# Designing a minibinder for a stress-response A/B barrel protein

The target is a stress-response A/B barrel domain-containing protein from Verrucomicrobiota.

Target sequence: MVHHVVLFKLKPEVTPARIEEMMMNTRMQLLKIPEVLSIKCGKRIDPELPWPFFIAIDFESMDKFEIFREDPIQVKFMEEVIKPNTADSLSLDFEMDPGKDVRFS

Starting binder sequence: GDEVTIRARARQTGENSLRLTFDIDGDEVVVDVSTNNLEDFKDIAVIAAVVAMVLVQEAKGRKLPDSVIVDIRSEDGEEETVRVPIPDDDDDQ

Structure prediction before any mutation:
Amino acid sequence: MVHHVVLFKLKPEVTPARIEEMMMNTRMQLLKIPEVLSIKCGKRIDPELPWPFFIAIDFESMDKFEIFREDPIQVKFMEEVIKPNTADSLSLDFEMDPGKDVRFS
Amino acid sequence: GDEVTIRARARQTGENSLRLTFDIDGDEVVVDVSTNNLEDFKDIAVIAAVVAMVLVQEAKGRKLPDSVIVDIRSEDGEEETVRVPIPDDDDDQ
């Protein structure tokens, strides 16, 4: 299983209502992509934390993740929803077996 | 208070990328990190450790700890320890 987690810094003009729109668009657009197993979005308006918005997407494999990355829906989502509202991003990609392939090494 | 200690090793793999290896609750978790700016890789490593811990605890059906202690070892053998409090306000999420 691949967990693709992206944290975002938001532009200063982005309001809580805009964040809610971004979360809705994330689910509405990206769940149309067949390779996406699940999506979580979250926000945190805590001034202590620098990354107030995140998207977490699960894929069955690295191959499925690569297909997602090139999907025109994903490309347009980045151009129309993410880039206009974000100042920076931090991408974390985890490859984990779902509970059966934890080796003691 | 419930605390989890994460041991982390970091290796830069490119201009804007790292590979982090975490030991969390007996599991080894490997994370590939991409960002526009690696100037403060310690902050990035701490963030990645917390996310990895959340993913591991969620996969095991466990509650999140009250705080996470992240022990970071760089390639030159330097060690740093960072304590990260974990908010317990699930109602705000």

All structures and binding outcomes here are computed rather than measured.

## 1. V30→K/S34→R

Does V30→K/S34→R weaken binding?

No, predicted binding is far stronger. On the binder's third strand, K30 still only grazes target residues 93–95, and R34 keeps the backbone hydrogen bond to target S91. Binder N37 gains a hydrogen bond to target D88, while T35 and I47 lose contacts. These changes do not readily explain so large a gain. This mutant becomes the template, the best design so far, on which further substitutions are made.

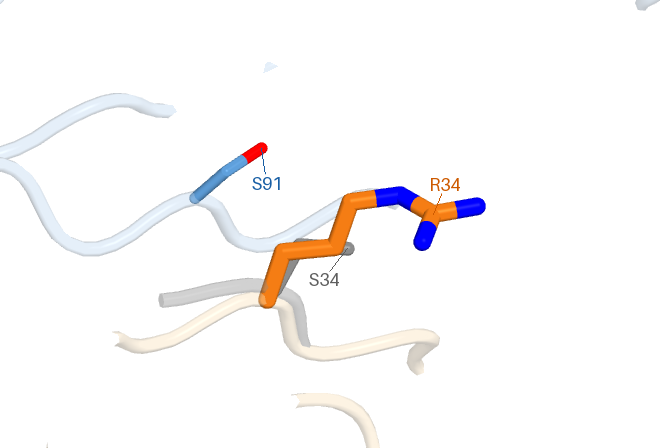
S34→R beside target S91, with the old side chain gray, the new one orange and target residues blue. Here and below, any dashes link polar atoms that lie close in one sampled model; only those that persist from model to model count as bonds in the text.

## 2. K30→R/R34→V

How would K30→R/R34→V change engagement with the target?

It greatly weakens predicted engagement. The binder shifts, position 34 loses its backbone bond to target S91, and binder V29 leaves target F94. Disturbed strand pairing is a plausible cause, though neither substitution is tested alone.

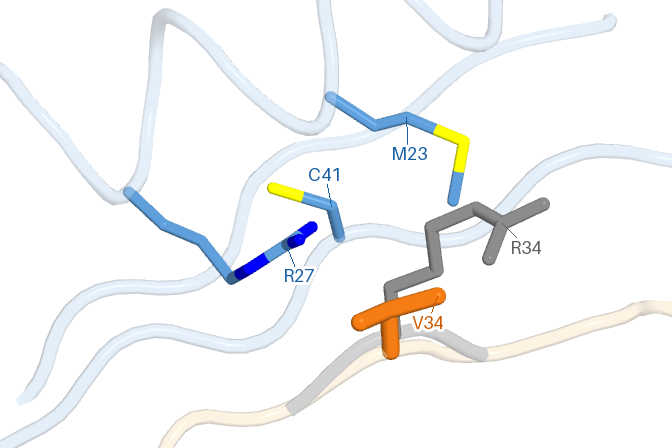
R34→V near target M23, R27 and C41, with the old binder overlaid on the new pose.

## 3. K30→R/I47→V/K60→W

Does K30→R/I47→V/K60→W give the target a stronger partner than the template?

No, a weaker one is predicted. In the binder's helix, I47 rests against target L90, whereas the shorter V47 only brushes it. Position 60 has no lasting contact either way. The binder's strand appears to slide out of register, with R30 pairing with target D97 and D32 with target E95.

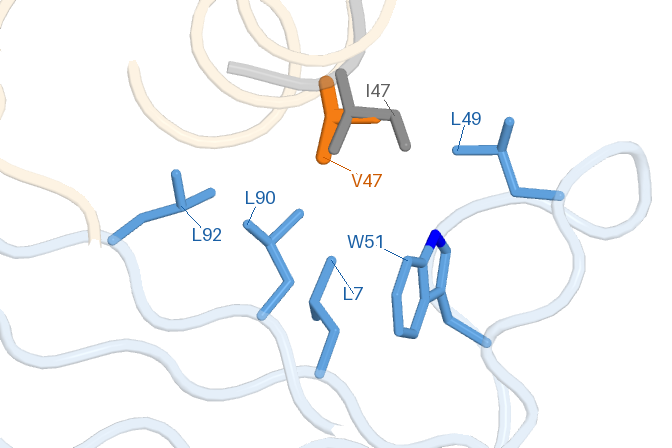
I47→V among target L7, L49, W51, L90 and L92.

## 4. N36→H/L55→Q/V56→Y

Does N36→H/L55→Q/V56→Y improve binding?

No, predicted binding is far worse, and the binder cannot be placed reliably. In the template, loop residue N36 hydrogen-bonds to target D88, helix residue L55 nestles against target H3, F94 and M96, and V56 skims M96. Polar glutamine may suit that largely hydrophobic patch poorly, but any of the substitutions could be responsible.

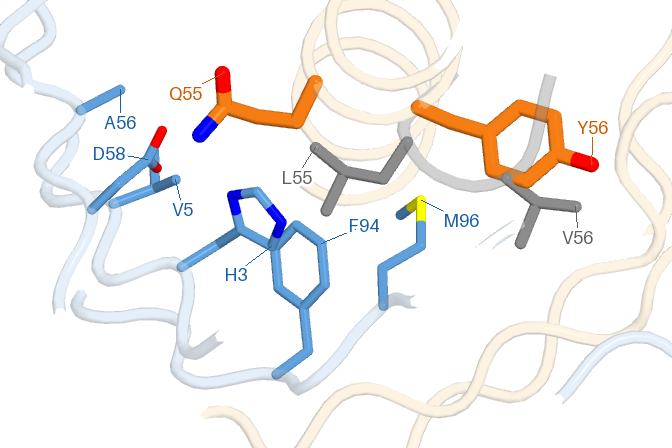
L55→Q/V56→Y near target H3, V5, F94 and M96.

## 5. K30→L/A52→V

Does K30→L/A52→V make this a weaker binder?

Yes, it is predicted to be weaker. L30 gives up lysine's light touch on the target strand, while helix residue V52 meets target F94 as alanine does. Binder N37 also loses its hydrogen bond to target D88, which may contribute.

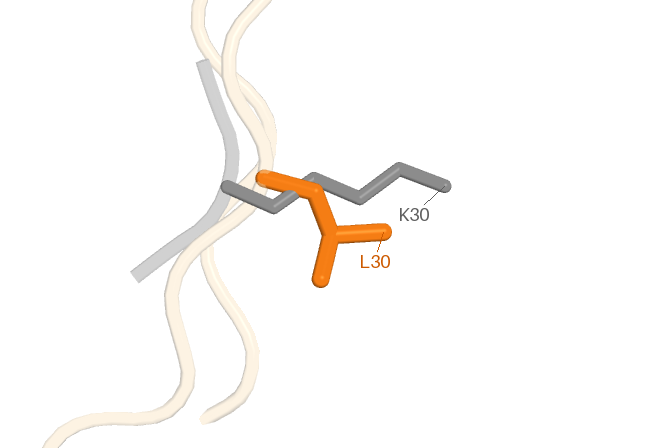
K30→L, with the old binder overlaid on the new pose and no target residue near enough to draw.

## 6. D32→N/E58→R/R62→E

How would D32→N/E58→R/R62→E affect engagement?

Predicted engagement is about the same, and the template stays. N32 retains the backbone bond to target D93, and position 62 remains without steady contact. At helix position 58, a salt bridge to target K40 gives way to neighboring positive charges, suggesting that the bridge is dispensable or its loss is offset.

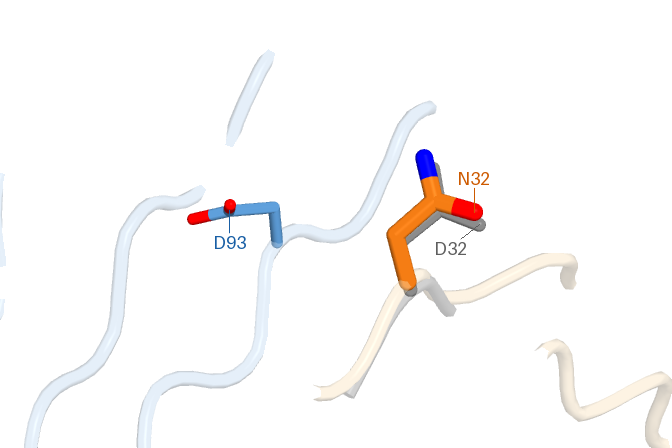
D32→N beside target D93.

## 7. D32→N/V51→I/K60→R

Can you tell whether D32→N/V51→I/K60→R gives the target a stronger partner?

Yes, a stronger one is predicted, and it becomes the template. N32 keeps its backbone pairing, and R60 makes no steady contact. In the helix, V51 touches target L92 and F94, whereas I51 retains F94. Binder K30 gains a backbone bond to target E95, but so it does in the neutral mutant 6, leaving the improvement unexplained.

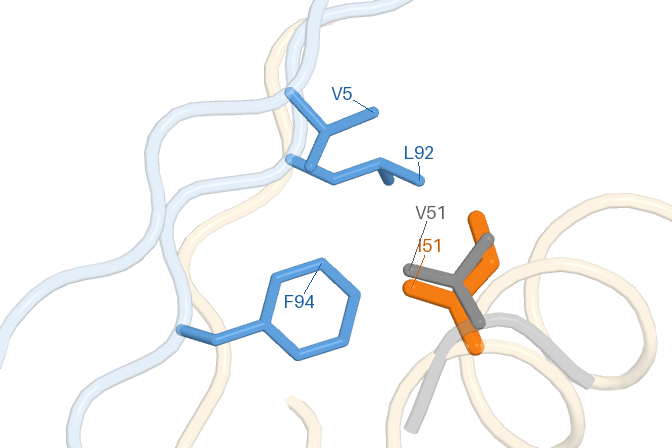
V51→I among target V5, L92 and F94.

## 8. R34→N/A52→S/R62→F

Is binding improved by R34→N/A52→S/R62→F?

No, it is predicted to be far worse. The template's R34 pairs with target S91 and forms a salt bridge to target D93. N34 instead pairs with the D93 backbone, suggesting a slipped strand, and binder N36 and N37 both release target D88. S52 stays against target F94, while F62 finds no steady partner.

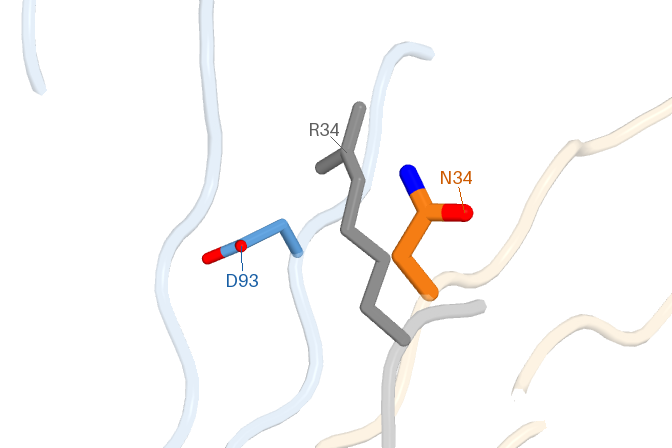
R34→N beside target D93, with the old binder overlaid on the new pose.

## 9. R34→D/N37→D/R60→K

Does R34→D/N37→D/R60→K weaken the binder's hold?

Yes, the modelled hold is weaker. D34 keeps the backbone bond to target S91 but replaces the salt bridge to target D93 with like charges. D37 loses the hydrogen bond to target D88, and position 60 remains disengaged. These acidic target residues probably disfavor acidic neighbors.

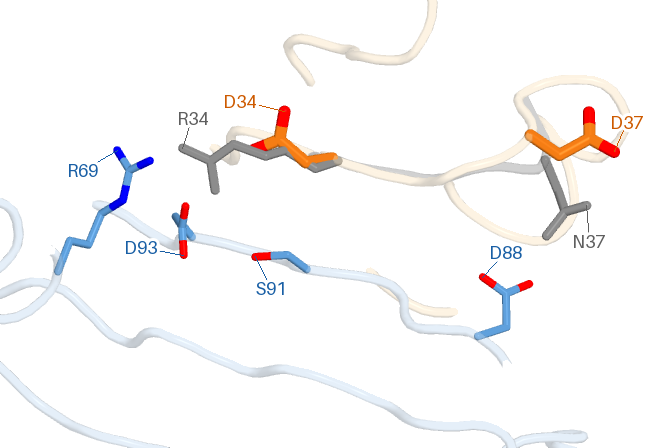
R34→D/N37→D with target R69, D88, S91 and D93.

## 10. D27→R/A59→E/D92→F

What would D27→R/A59→E/D92→F do to engagement?

It strengthens predicted engagement, making this the new template. Neither original aspartate has a steady contact. Now R27 lies against target M96 and hydrogen-bonds to the target's D97 backbone, while F92, in the binder's tail, settles onto target K43, R44 and F54. Its neighbors D91 and Q93 form backbone bonds with target I45 and K43. E59 stays peripheral. The enlarged interface plausibly explains the gain.

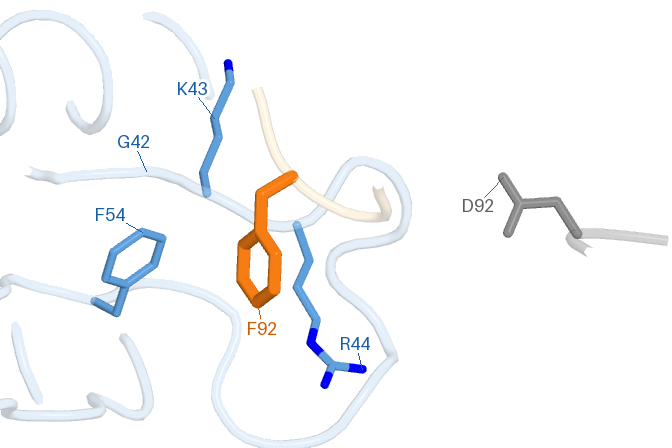
D92→F near target G42, K43, R44 and F54, with the old binder overlaid on the new pose.

## 11. N32→D/R34→N/R60→K

Does N32→D/R34→N/R60→K make a weaker binder?

Yes, predicted binding falls. Positions 32 and 34 keep their backbone pairing, but D32 loses asparagine's hydrogen bond to target E95. K60 lacks the salt bridge that R60 makes with target D101 in this template. Poorer matching of the target's acidic groups may be the cause.

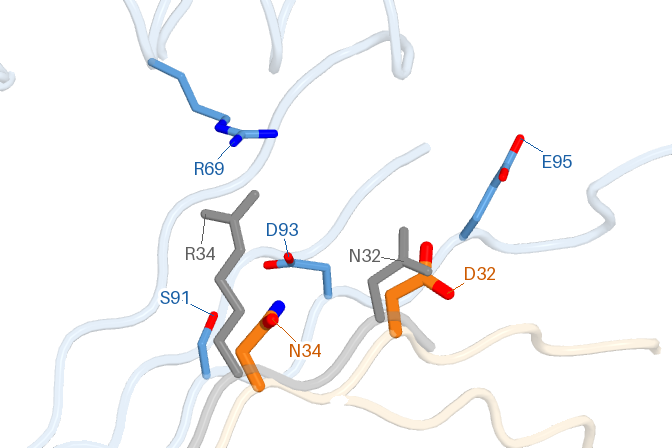
N32→D/R34→N with target R69, S91, D93 and E95.

## 12. V31→L/R60→W/F92→D

Does V31→L/R60→W/F92→D improve binding?

No, computed binding is far worse, with no dependable bound arrangement. The substitutions remove the tail's aromatic ring and the charge that pairs with target D101. They also enlarge binder V31, which fits against target L92 and F94. Their separate costs are unknown.

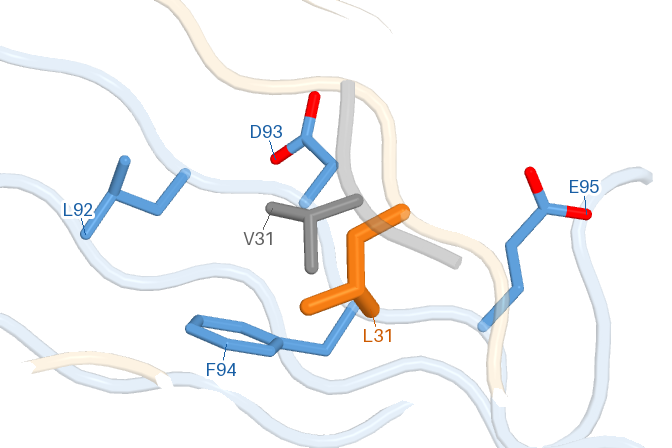
V31→L beside target L92, D93, F94 and E95, with the mutant overlaid on the template's pose.

## 13. R19→F/R27→M/N37→I

Is the binder weakened by R19→F/R27→M/N37→I?

Yes, it is predicted to be much weaker. F19, on the second strand, loses a salt bridge to target E95. M27 still touches target M96 but drops the hydrogen bond to target D97, and I37 loses the one to target D88. Hydrophobic side chains seem unable to replace these polar links.

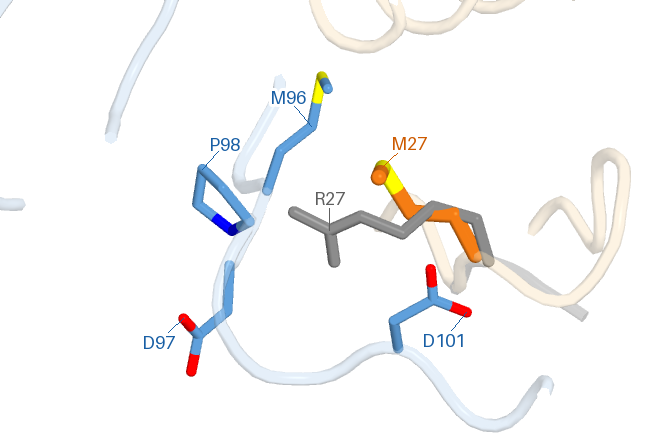
R27→M near target M96, D97, P98 and D101.

## 14. V29→K/R60→V/Q93→V

How would V29→K/R60→V/Q93→V alter engagement?

It sharply weakens predicted engagement, and the binder docks differently. K29 leaves target F94 and forms a salt bridge with target D101, which position 60 relinquishes. Binder residue 93 moves from target K43 and I45 to M23 and C41. Both the hydrophobic center and the tail's attachment appear disrupted.

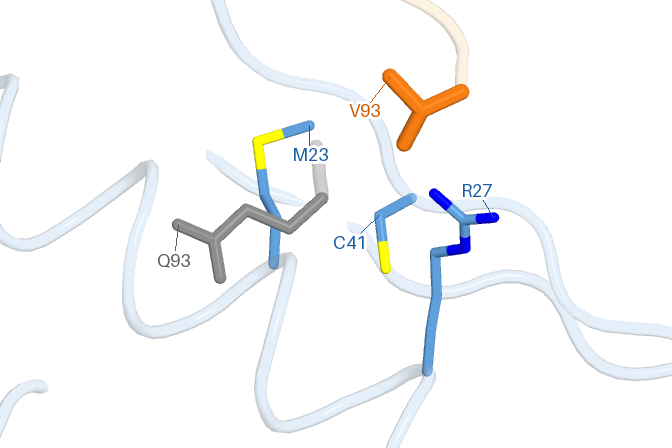
Q93→V near target M23, R27 and C41, with the old binder overlaid on the new pose.

## 15. E28→R/N32→S/L55→F

Would E28→R/N32→S/L55→F give the target a stronger partner?

No, a roughly equivalent one is predicted, so the template stays. R28 removes a like-charge pairing with target D97. S32 keeps its backbone bond but loses the hydrogen bond to target E95. F55 preserves leucine's contacts and adds target V5, suggesting room for a larger hydrophobic residue.

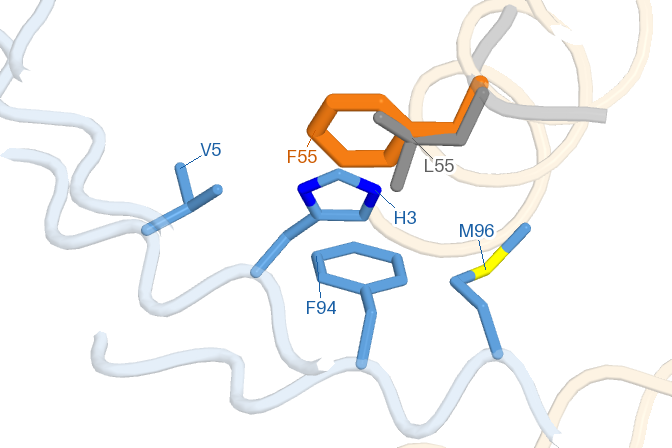
L55→F among target H3, V5, F94 and M96.

## 16. I44→D/D90→V

Does I44→D/D90→V help binding?

No, predicted binding worsens. Helix residue 44 leaves target L90 and hydrogen-bonds to target W51, while tail residue V90 reaches target F54. The binder shifts, and its R19 and R27 lose contacts. Replacing L90's hydrophobic partner with a charge may drive this movement.

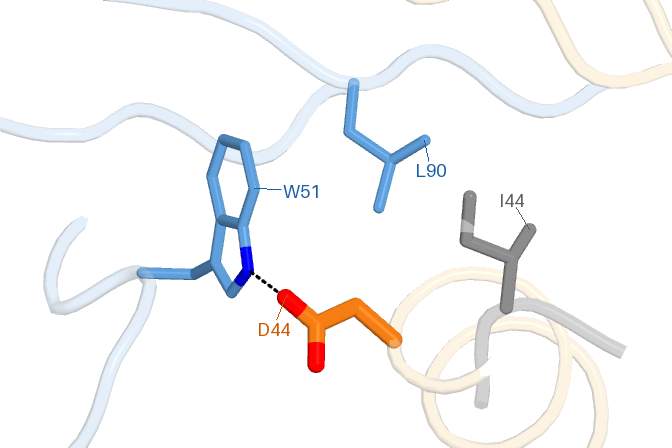
I44→D beside target W51 and L90.

## 17. N32→K/N37→A/E58→D

Does N32→K/N37→A/E58→D weaken binding?

Yes, predicted binding is far weaker, and the binder sits differently. K32 pairs with the backbone of target E95 instead of D93, and A37 trades the hydrogen bond to target D88 for contact with L90. A salt bridge from D58 to target K40 apparently cannot compensate for the altered register.

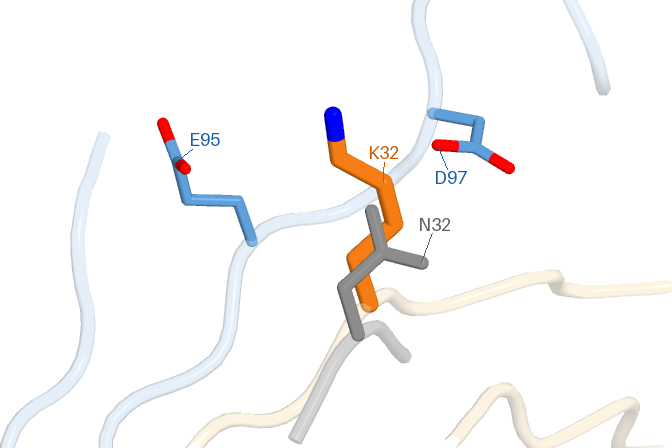
N32→K near target E95 and D97, with the old binder overlaid on the new pose.

## What the target wants from a binder

The best design is mutant 10, which carries D27→R/V30→K/D32→N/S34→R/V51→I/A59→E/K60→R/D92→F and is predicted to bind far better than the start.

Final sequence: GDEVTIRARARQTGENSLRLTFDIDGREVKVNVRTNNLEDFKDIAVIAAVIAMVLVQEERGRKLPDSVIVDIRSEDGEEETVRVPIPDDDDFQ

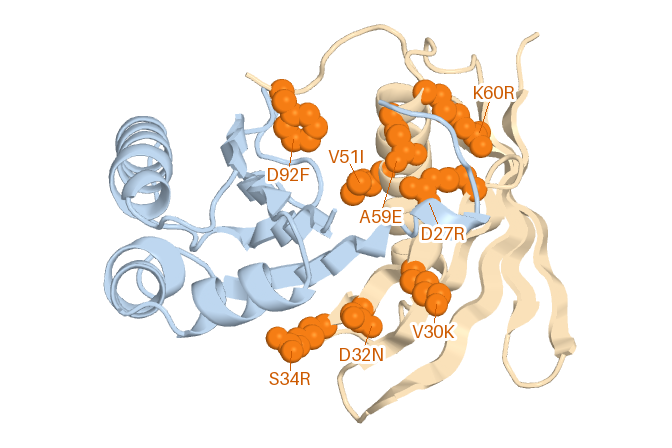
The final complex, with the target pale blue, the binder pale orange and side chains that differ from the start as orange spheres.

The predictions favor a binder strand whose positions 30, 32 and 34 pair with the backbones of target E95, D93 and S91. Alongside it, nonpolar binder residues V29, V31, V33, I44, A48, I51, A52 and L55 cover target L90, L92, F94 and M96. Phenylalanine also appears acceptable at position 55.

Around this center, they favor polar partners for the target's acidic stretch: binder N36 and N37 for D88, R19 and N32 for E95, R27 for the D97 backbone, and R60 for D101. Every mutant that replaces binder K30, R34 or N37 fares worse. A tail with aromatic F92 and polar Q93 extends the interface to target residues 43–45 and F54.

The predictions disfavor acids facing target D88 or D93, polar or charged residues in the hydrophobic center, hydrophobic replacements for the polar links, and shifts in strand register. Because every mutant combines substitutions, these preferences at single positions remain inferences.